# A nanobody against a four-helix bundle protein from Chitinophagaceae

Target sequence: MENKYVDLEQRTERFSLAIRDFCVKIKKDTINLEYIKQVVRSAGSVGANYIEANDGLGNKDKKMKIRISKKEAKESAYWLRHVLVYEKVDLEKIKLELISEAQQLVLIFAAILRKLDD

Starting nanobody sequence: QVQLVESGGGLVQPGGSLRLSCAASGFTISEAHMYWVRQAPGKGPEWLSHMHPDGSFIKYTDSVKGRFTISRDNAKNTLYLQMNSLKPDDTAVYYCVALIEEDIFDDYWGQGTQVTVSS

Co-folded model of the target and the binder:
């Protein structure tokens, strides 16, 4: 059984790498390039802020970093909805799966924050 | 004002069934991403099921797939979780959660309902 917080660090890294791999596959036109920049940044920030949250911070500082991770996961789902895959079915499926993962991360961070507010 | 109220929890024997309800107000349930999340004592939160606003995408975590069914009644603005073949490991507080896209995925949580599976 994995440690719940070590597993989440790995999960957020896998999310960022999956976003990168998706962005490699999509068409790089002027519009998509802007959305790619936004989603690559936000997806990477999810894990980066969560790692900081686990870096021995006090309770208030930990909450702040987790709130940022949650915001960046929300933003990742937002930018993913804007990326154009030009009706390619396999890319549309991957996009929907990544949106679902981002939303799951939002809920996981929300639940952690609710518990820390105890 | 957005509000989610869960009900239907209780004590049940292993192998039993429960149906959880989540009454929503302040928004239209078919315009939000709806989720069930549970939290057992001393454990991290566990995402269980997701229903897309238009109902076209439904997903379950592996541990409940085939046993739990998410559904909704748009006329009553209510989400459901049918839980069958319950196991002691299903003991947790169950939360109804909404992500409303208009508010850039603001998350709204109910107070939770306790489900206890024990002999």
């Amino acid at each position: 059984m994995e440690n719940k917080y070590v597993d989440l660090e790995q999960r957020t890294e896998r999310f960022s790498l999956a976003i990168r791999d998706f962005c490699v596959k999509i068409k790089k036109d002027t519009i998509n390039l802007e959305y790619i920049k936004q989603v690559v940044r936000s997806a990477g920030s999810v894990g980066a802020n969560y790692i900081e949250a686990n870096d021995g911070l006090g309770n208030k500082d930990k909450k702040m970093k987790i709130r940022i991770s949650k915001k960046e996961a929300k933003e990742s789902a937002y930018w993913l909805r804007h990326v154009l895959v030009y009706e390619k079915v396999d890319l549309e499926k991957i996009k929907l799966e990544l949106i679902s993962e981002a939303q799951q991360l939002v809920l996981i961070f929300a639940a952690i924050l609710r518990k820390l507010d105890d | 004002q957005v509000q989610l109220v869960e009900s239907g929890g209780g004590l049940v024997q292993p192998g039993g069934s429960l149906r959880l309800s989540c009454a929503a107000s302040g928004f239209t349930i078919s315009e939000a991403h709806m989720y069930w999340v549970r939290q057992a004592p001393g454990k991290g939160p566990e995402w269980l099921s997701h229903m897309h606003p238009d109902g076209s995408f439904i997903k379950y975590t592996d541990s409940v797939k085939g046993r739990f069914t998410i559904s909704r009644d748009n006329a009553k603005n209510t989400l459901y979780l049918q839980m069958n073949s319950l196991k002691p490991d299903d003991t947790a507080v169950y939360y109804c959660v909404a992500l409303i896209e208009e508010d850039i995925f603001d998350d709204y949580w109910g107070q939770g309902t306790q489900v206890t599976v024990s002999s």

The site lies on the target's helices. At the start, the binder's CDR1 and CDR3 meet target Q103 and L107, CDR3 also reaches the basic residues K70, K74 and R81, and CDR2 touches S100. The binder's framework rests against target Q104, A110, A111 and R114.

All structures and outcomes here are computational predictions, plausible but not measured or verified by experiment. Residues are numbered sequentially along each chain, with no antibody numbering scheme. Every replacement is made in the binder, and each step is compared with the incumbent, the best design up to that point.

Step 1. L99Y replaces a CDR3 leucine that packs against target Q103 and L107. The variant ranks lower and is set aside. The model cannot place it reliably, so it is unclear whether the ring or its hydroxyl is responsible.

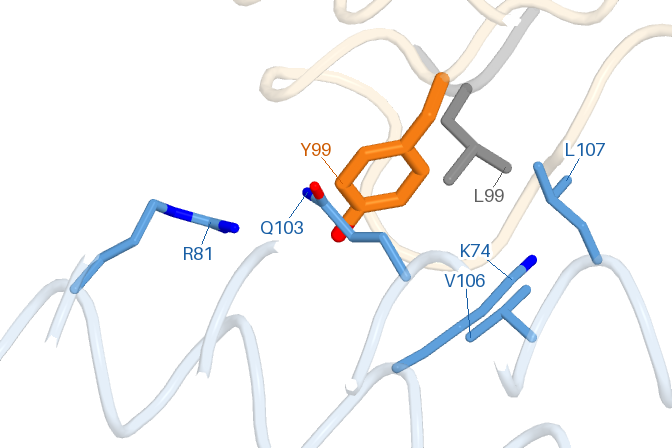
L99Y near target Q103, V106 and L107, with the old side chain gray, the new one orange and target residues blue. Each close-up shows one of several predicted models, with close polar atoms joined by dashes; the description keeps to bonds found in a majority of the models.

Step 2. F57Y adds a hydroxyl to a CDR2 ring that lies against target S100. The change is predicted to be neutral, and the incumbent stays. Y57 makes no consistent contact, and binder V97 loses touch with target L107. The original contact with S100 probably contributes little.

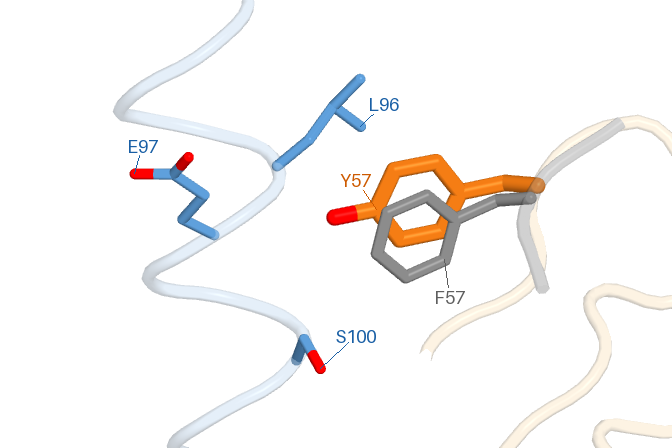
F57Y with target L96, E97 and S100.

Step 3. D107G removes the CDR3 carboxylate that forms a salt bridge with target K70. This is computed to be unfavorable and is not kept. No dependable pose emerges, but losing the charge pair is a plausible cause, as is the extra loop flexibility that glycine allows.

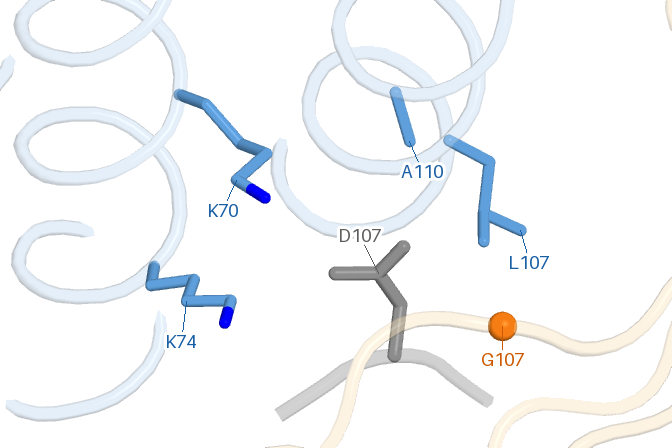
D107G with target K70, K74, L107 and A110.

Step 4. H33T/F105W alters two loops. In CDR1, H33 packs against target Q103 and hydrogen-bonds to it; in CDR3, F105 lies against target K74 and R81, with a backbone hydrogen bond to K74. The incumbent holds, as the pair ranks worse. Its placement is uncertain, and the effects of the smaller threonine and the bulkier tryptophan cannot be separated.

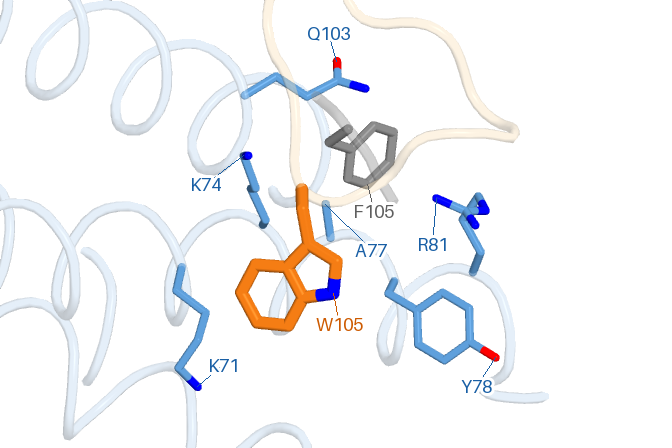
F105W, laid onto the earlier design's pose, with target K74, Y78 and R81.

Step 5. Y35Q/F57Y replaces the CDR1 tyrosine that hydrogen-bonds to target Q103 and packs against L107, together with the ring beside target S100. The pair is predicted to be deleterious, and neither replacement is retained. There is no reliable pose to inspect. Because F57Y alone is neutral, suspicion falls on glutamine, whose polar tip may be a poor neighbor for L107.

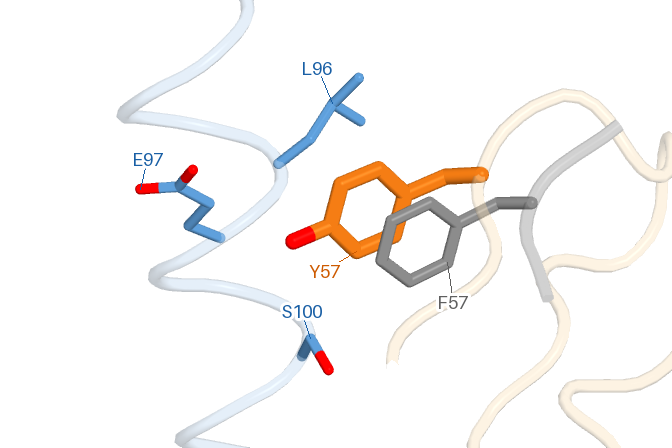
F57Y beside target L96, E97 and S100.

Step 6. Y35L/D106E puts an aliphatic side chain in place of the tyrosine at target Q103 and L107, and lengthens the CDR3 acid paired with target K74. The variant ranks lower and is dropped. Leucine cannot supply the tyrosine's hydrogen bond and glutamate repositions the charge, but with the pose unresolved, neither can be singled out.

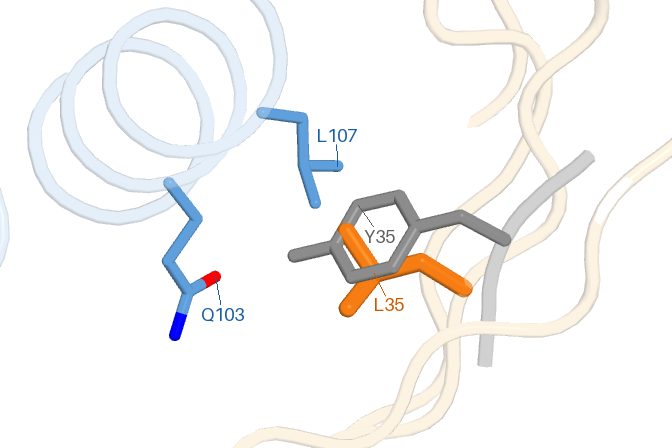
Y35L with target Q103 and L107.

Step 7. Y35T/D106W changes the same residues, the partners of target Q103, L107 and K74. The ranking is essentially unchanged, so the incumbent remains. T35 still packs against L107, while W106 only grazes K74. Binder H52 now reaches target L96 and I99, and binder W109 leaves A111. The new packing may offset the lost hydrogen bond and salt bridge, neither of which appears indispensable.

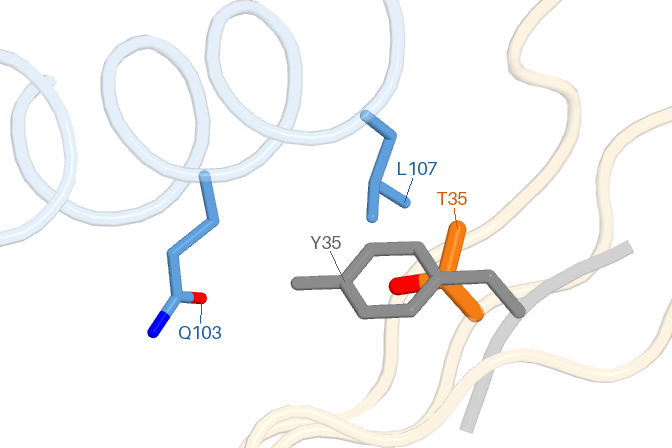
Y35T beside target Q103 and L107.

Step 8. H33D/L99I replaces the histidine bonded to target Q103 and the leucine lying against Q103 and L107. The combination is computed to be unfavorable and is discarded. The model settles on no clear arrangement. A charge near the packed surface could be costly, as could branching close to the backbone at position 99.

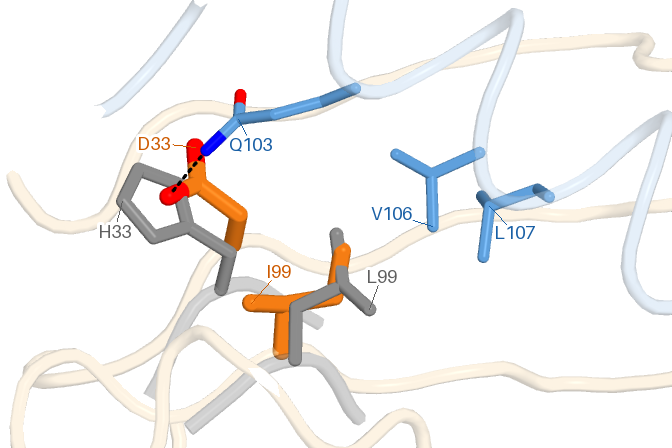
H33D/L99I with target Q103, V106 and L107.

Step 9. K59N/D107N neutralizes a CDR2 lysine that merely brushes target S100 and Q104, and the aspartate paired with target K70. This variant ranks worse and goes no further. Its pose is uncertain. Asparagine keeps roughly the shape of aspartate without its charge, so the result agrees with step 3 in suggesting a preference for an acid at 107, although K59N may contribute.

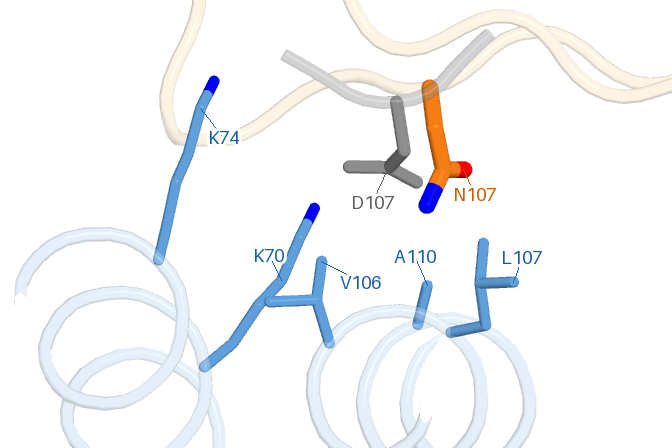
D107N with target K70, K74, V106, L107 and A110.

Step 10. H52Y/L99F enlarges a CDR2 histidine with no consistent target contact and the leucine against target Q103 and L107. The pair ranks far higher and becomes the incumbent. Y52 packs against target L96 and I99 and hydrogen-bonds to the backbone of L96. F99 keeps the leucine's partners and adds V106. Binder K59 gains a salt bridge with target E97, while binder W109 loses A111. Both rings probably help by covering more nonpolar surface, though this step cannot divide the credit.

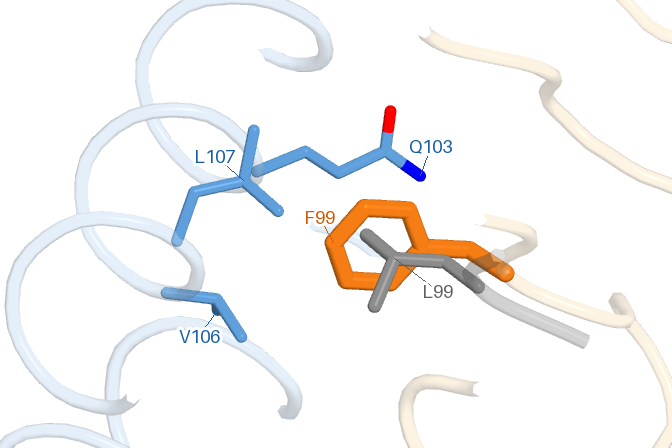
L99F with target Q103, V106 and L107.

Step 11. F57N/F99P removes two rings: F57, which now lies against target L96 and E97, and F99, against target Q103, V106 and L107. The variant is predicted to be strongly deleterious and is rejected. No trustworthy pose is found. Both replacements offer less nonpolar surface, and proline may also distort CDR3.

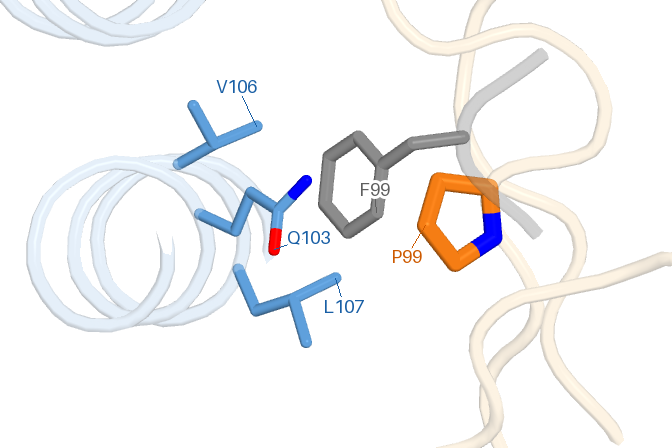
F99P with target Q103, V106 and L107.

Step 12. F99I changes only the ring that spans target Q103, V106 and L107. It ranks lower, and phenylalanine stays. Of those partners, binder I99 keeps only Q103. Binder H50 loses its hydrogen bond to Q103, and binder E101 its packing against R81. New packing by binder F105 on K74 and D107 on L107 does not compensate. Isoleucine is hydrophobic but apparently too short to cover this patch.

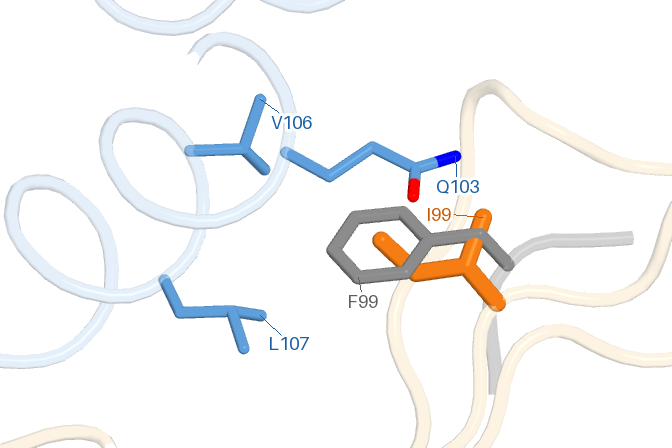
F99I beside target Q103, V106 and L107.

Step 13. F57T/F99L replaces the ring against target L96 and E97 and restores leucine at the Q103, V106 and L107 patch. The result ranks far worse, leaving the incumbent in place. The binder shifts: T57 has no stable partner, L99 misses V106, binder H50 leaves S100, and binder Y35 no longer packs against Q103. Binder F105 and W109 gain packing on K74 and A111. The rings probably help hold the binder in register, though their separate shares are unknown.

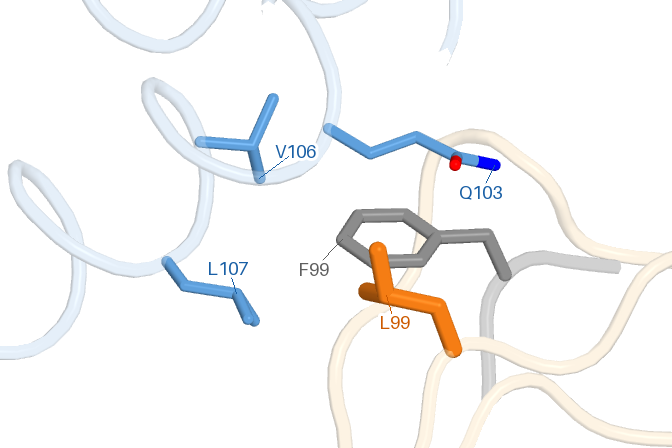
F99L with target Q103, V106 and L107.

Step 14. H50Q/K59N alters two CDR2 residues. H50 packs against target S100 and hydrogen-bonds to S100 and Q103, while K59 forms a salt bridge with target E97. The change is computed to be unfavorable and is not adopted. Q50 retains only the bond to S100, and N59 has no lasting contact. Binder Y52 loses target I99 and F57 loses E97, although D107 gains V106. The CDR2 side of the interface appears to loosen, through either replacement or both.

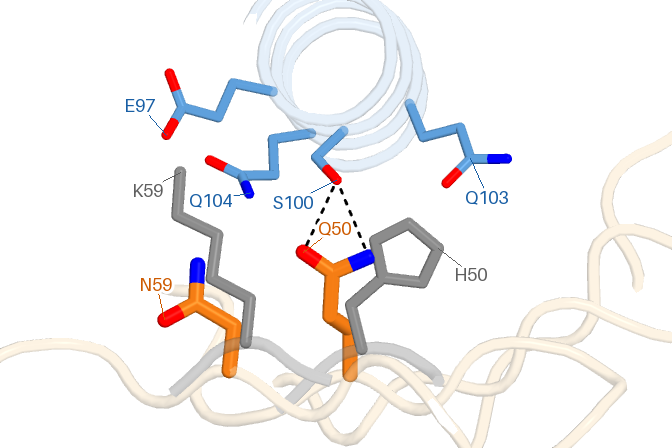
H50Q/K59N with target E97, S100, Q103 and Q104.

Step 15. Y35W enlarges the CDR1 ring that packs against target Q103 and L107 and hydrogen-bonds to Q103. It ranks better and is carried forward. W35 preserves these interactions and extends to target S100 and Q104, although binder H33 loses its own bond to Q103. The indole likely suits this position because it covers more of the helix while still offering a hydrogen-bond donor.

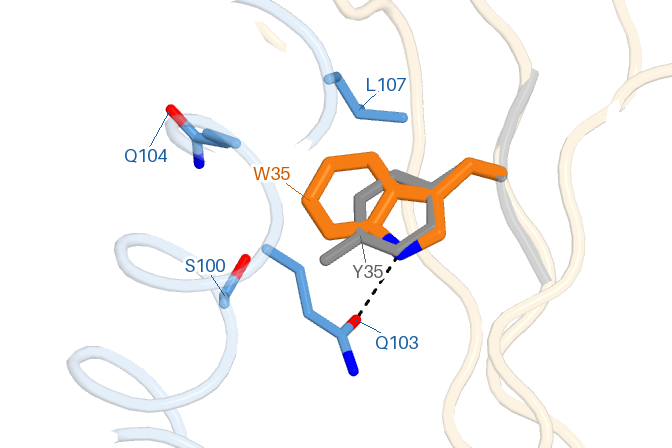
Y35W with target S100, Q103, Q104 and L107.

Step 16. S56G/D107E trims a CDR2 serine that makes no regular target contact and lengthens the acid paired with target K70. The pair is predicted to be beneficial, and both replacements enter the incumbent. G56 also makes no regular contact. E107 forms salt bridges with K70 and K74 and packs against V106, while binder D106 gains a backbone hydrogen bond to K74. Glutamate's longer reach is the likelier explanation, but an effect of glycine on CDR2 cannot be excluded.

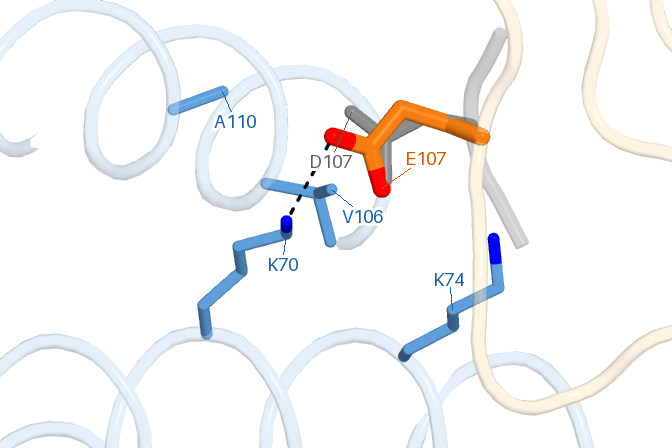
D107E with target K70, K74, V106 and A110.

Step 17. F99Y adds a hydroxyl to the ring against target Q103, V106 and L107. The variant ranks far lower, and F99 is retained. Y99 keeps the same packing partners and even hydrogen-bonds to the backbone of Q103, while the backbone bond to target K74 passes from binder D106 to F105. These contacts do not explain so large a drop. The hydroxyl may be costly to bury or may displace the loop, and either would fit step 1.

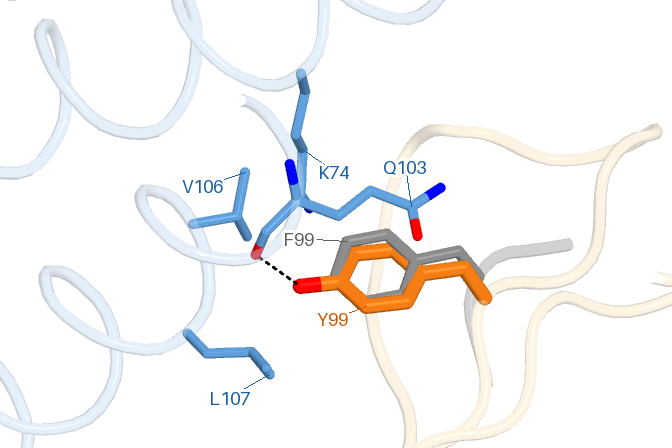
F99Y with target K74, Q103, V106 and L107.

The best design is the incumbent from step 16, carrying Y35W/H52Y/S56G/L99F/D107E. It ranks far higher than the start, and its interface is predicted with confidence.

Final nanobody sequence: QVQLVESGGGLVQPGGSLRLSCAASGFTISEAHMWWVRQAPGKGPEWLSHMYPDGGFIKYTDSVKGRFTISRDNAKNTLYLQMNSLKPDDTAVYYCVAFIEEDIFDEYWGQGTQVTVSS

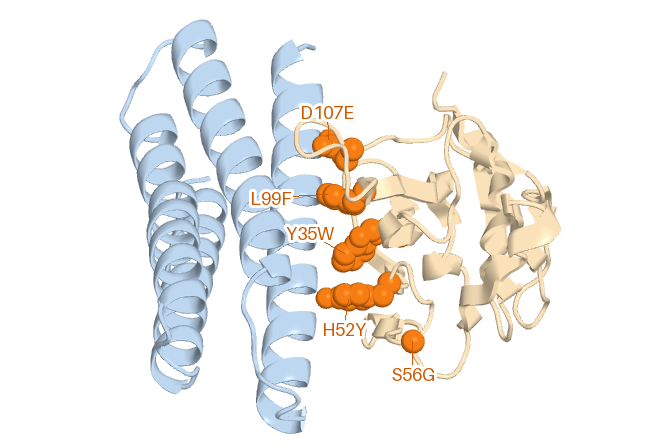
The final complex, with the target pale blue, the binder pale orange and the side chains that differ from the start as orange spheres.

The predictions favor aromatic coverage of the target helix running from L96 to L107. At the center, binder W35 spans target S100, Q103, Q104 and L107, and binder F99 covers Q103, V106 and L107; single replacements support both choices. Toward one end, binder Y52 and F57 pack against target L96, while binder H50 hydrogen-bonds to S100 and Q103, although the evidence for these comes from paired changes. Binder framework residues V37, P45, W47 and W109 add further packing but are never varied.

Around this core, the predictions favor complementary charges: an acid at binder 107, probably best as glutamate, for target K70 and K74, and a lysine at binder 59 for target E97. Binder E101 also pairs with target R81, though its contribution is untested. The changes to avoid are tyrosine, proline or an aliphatic side chain at binder 99, loss of the charge at 107, and probably small polar residues at 57. Position 99 is especially selective, and an added hydrogen bond there does not make up for departing from a plain phenyl ring.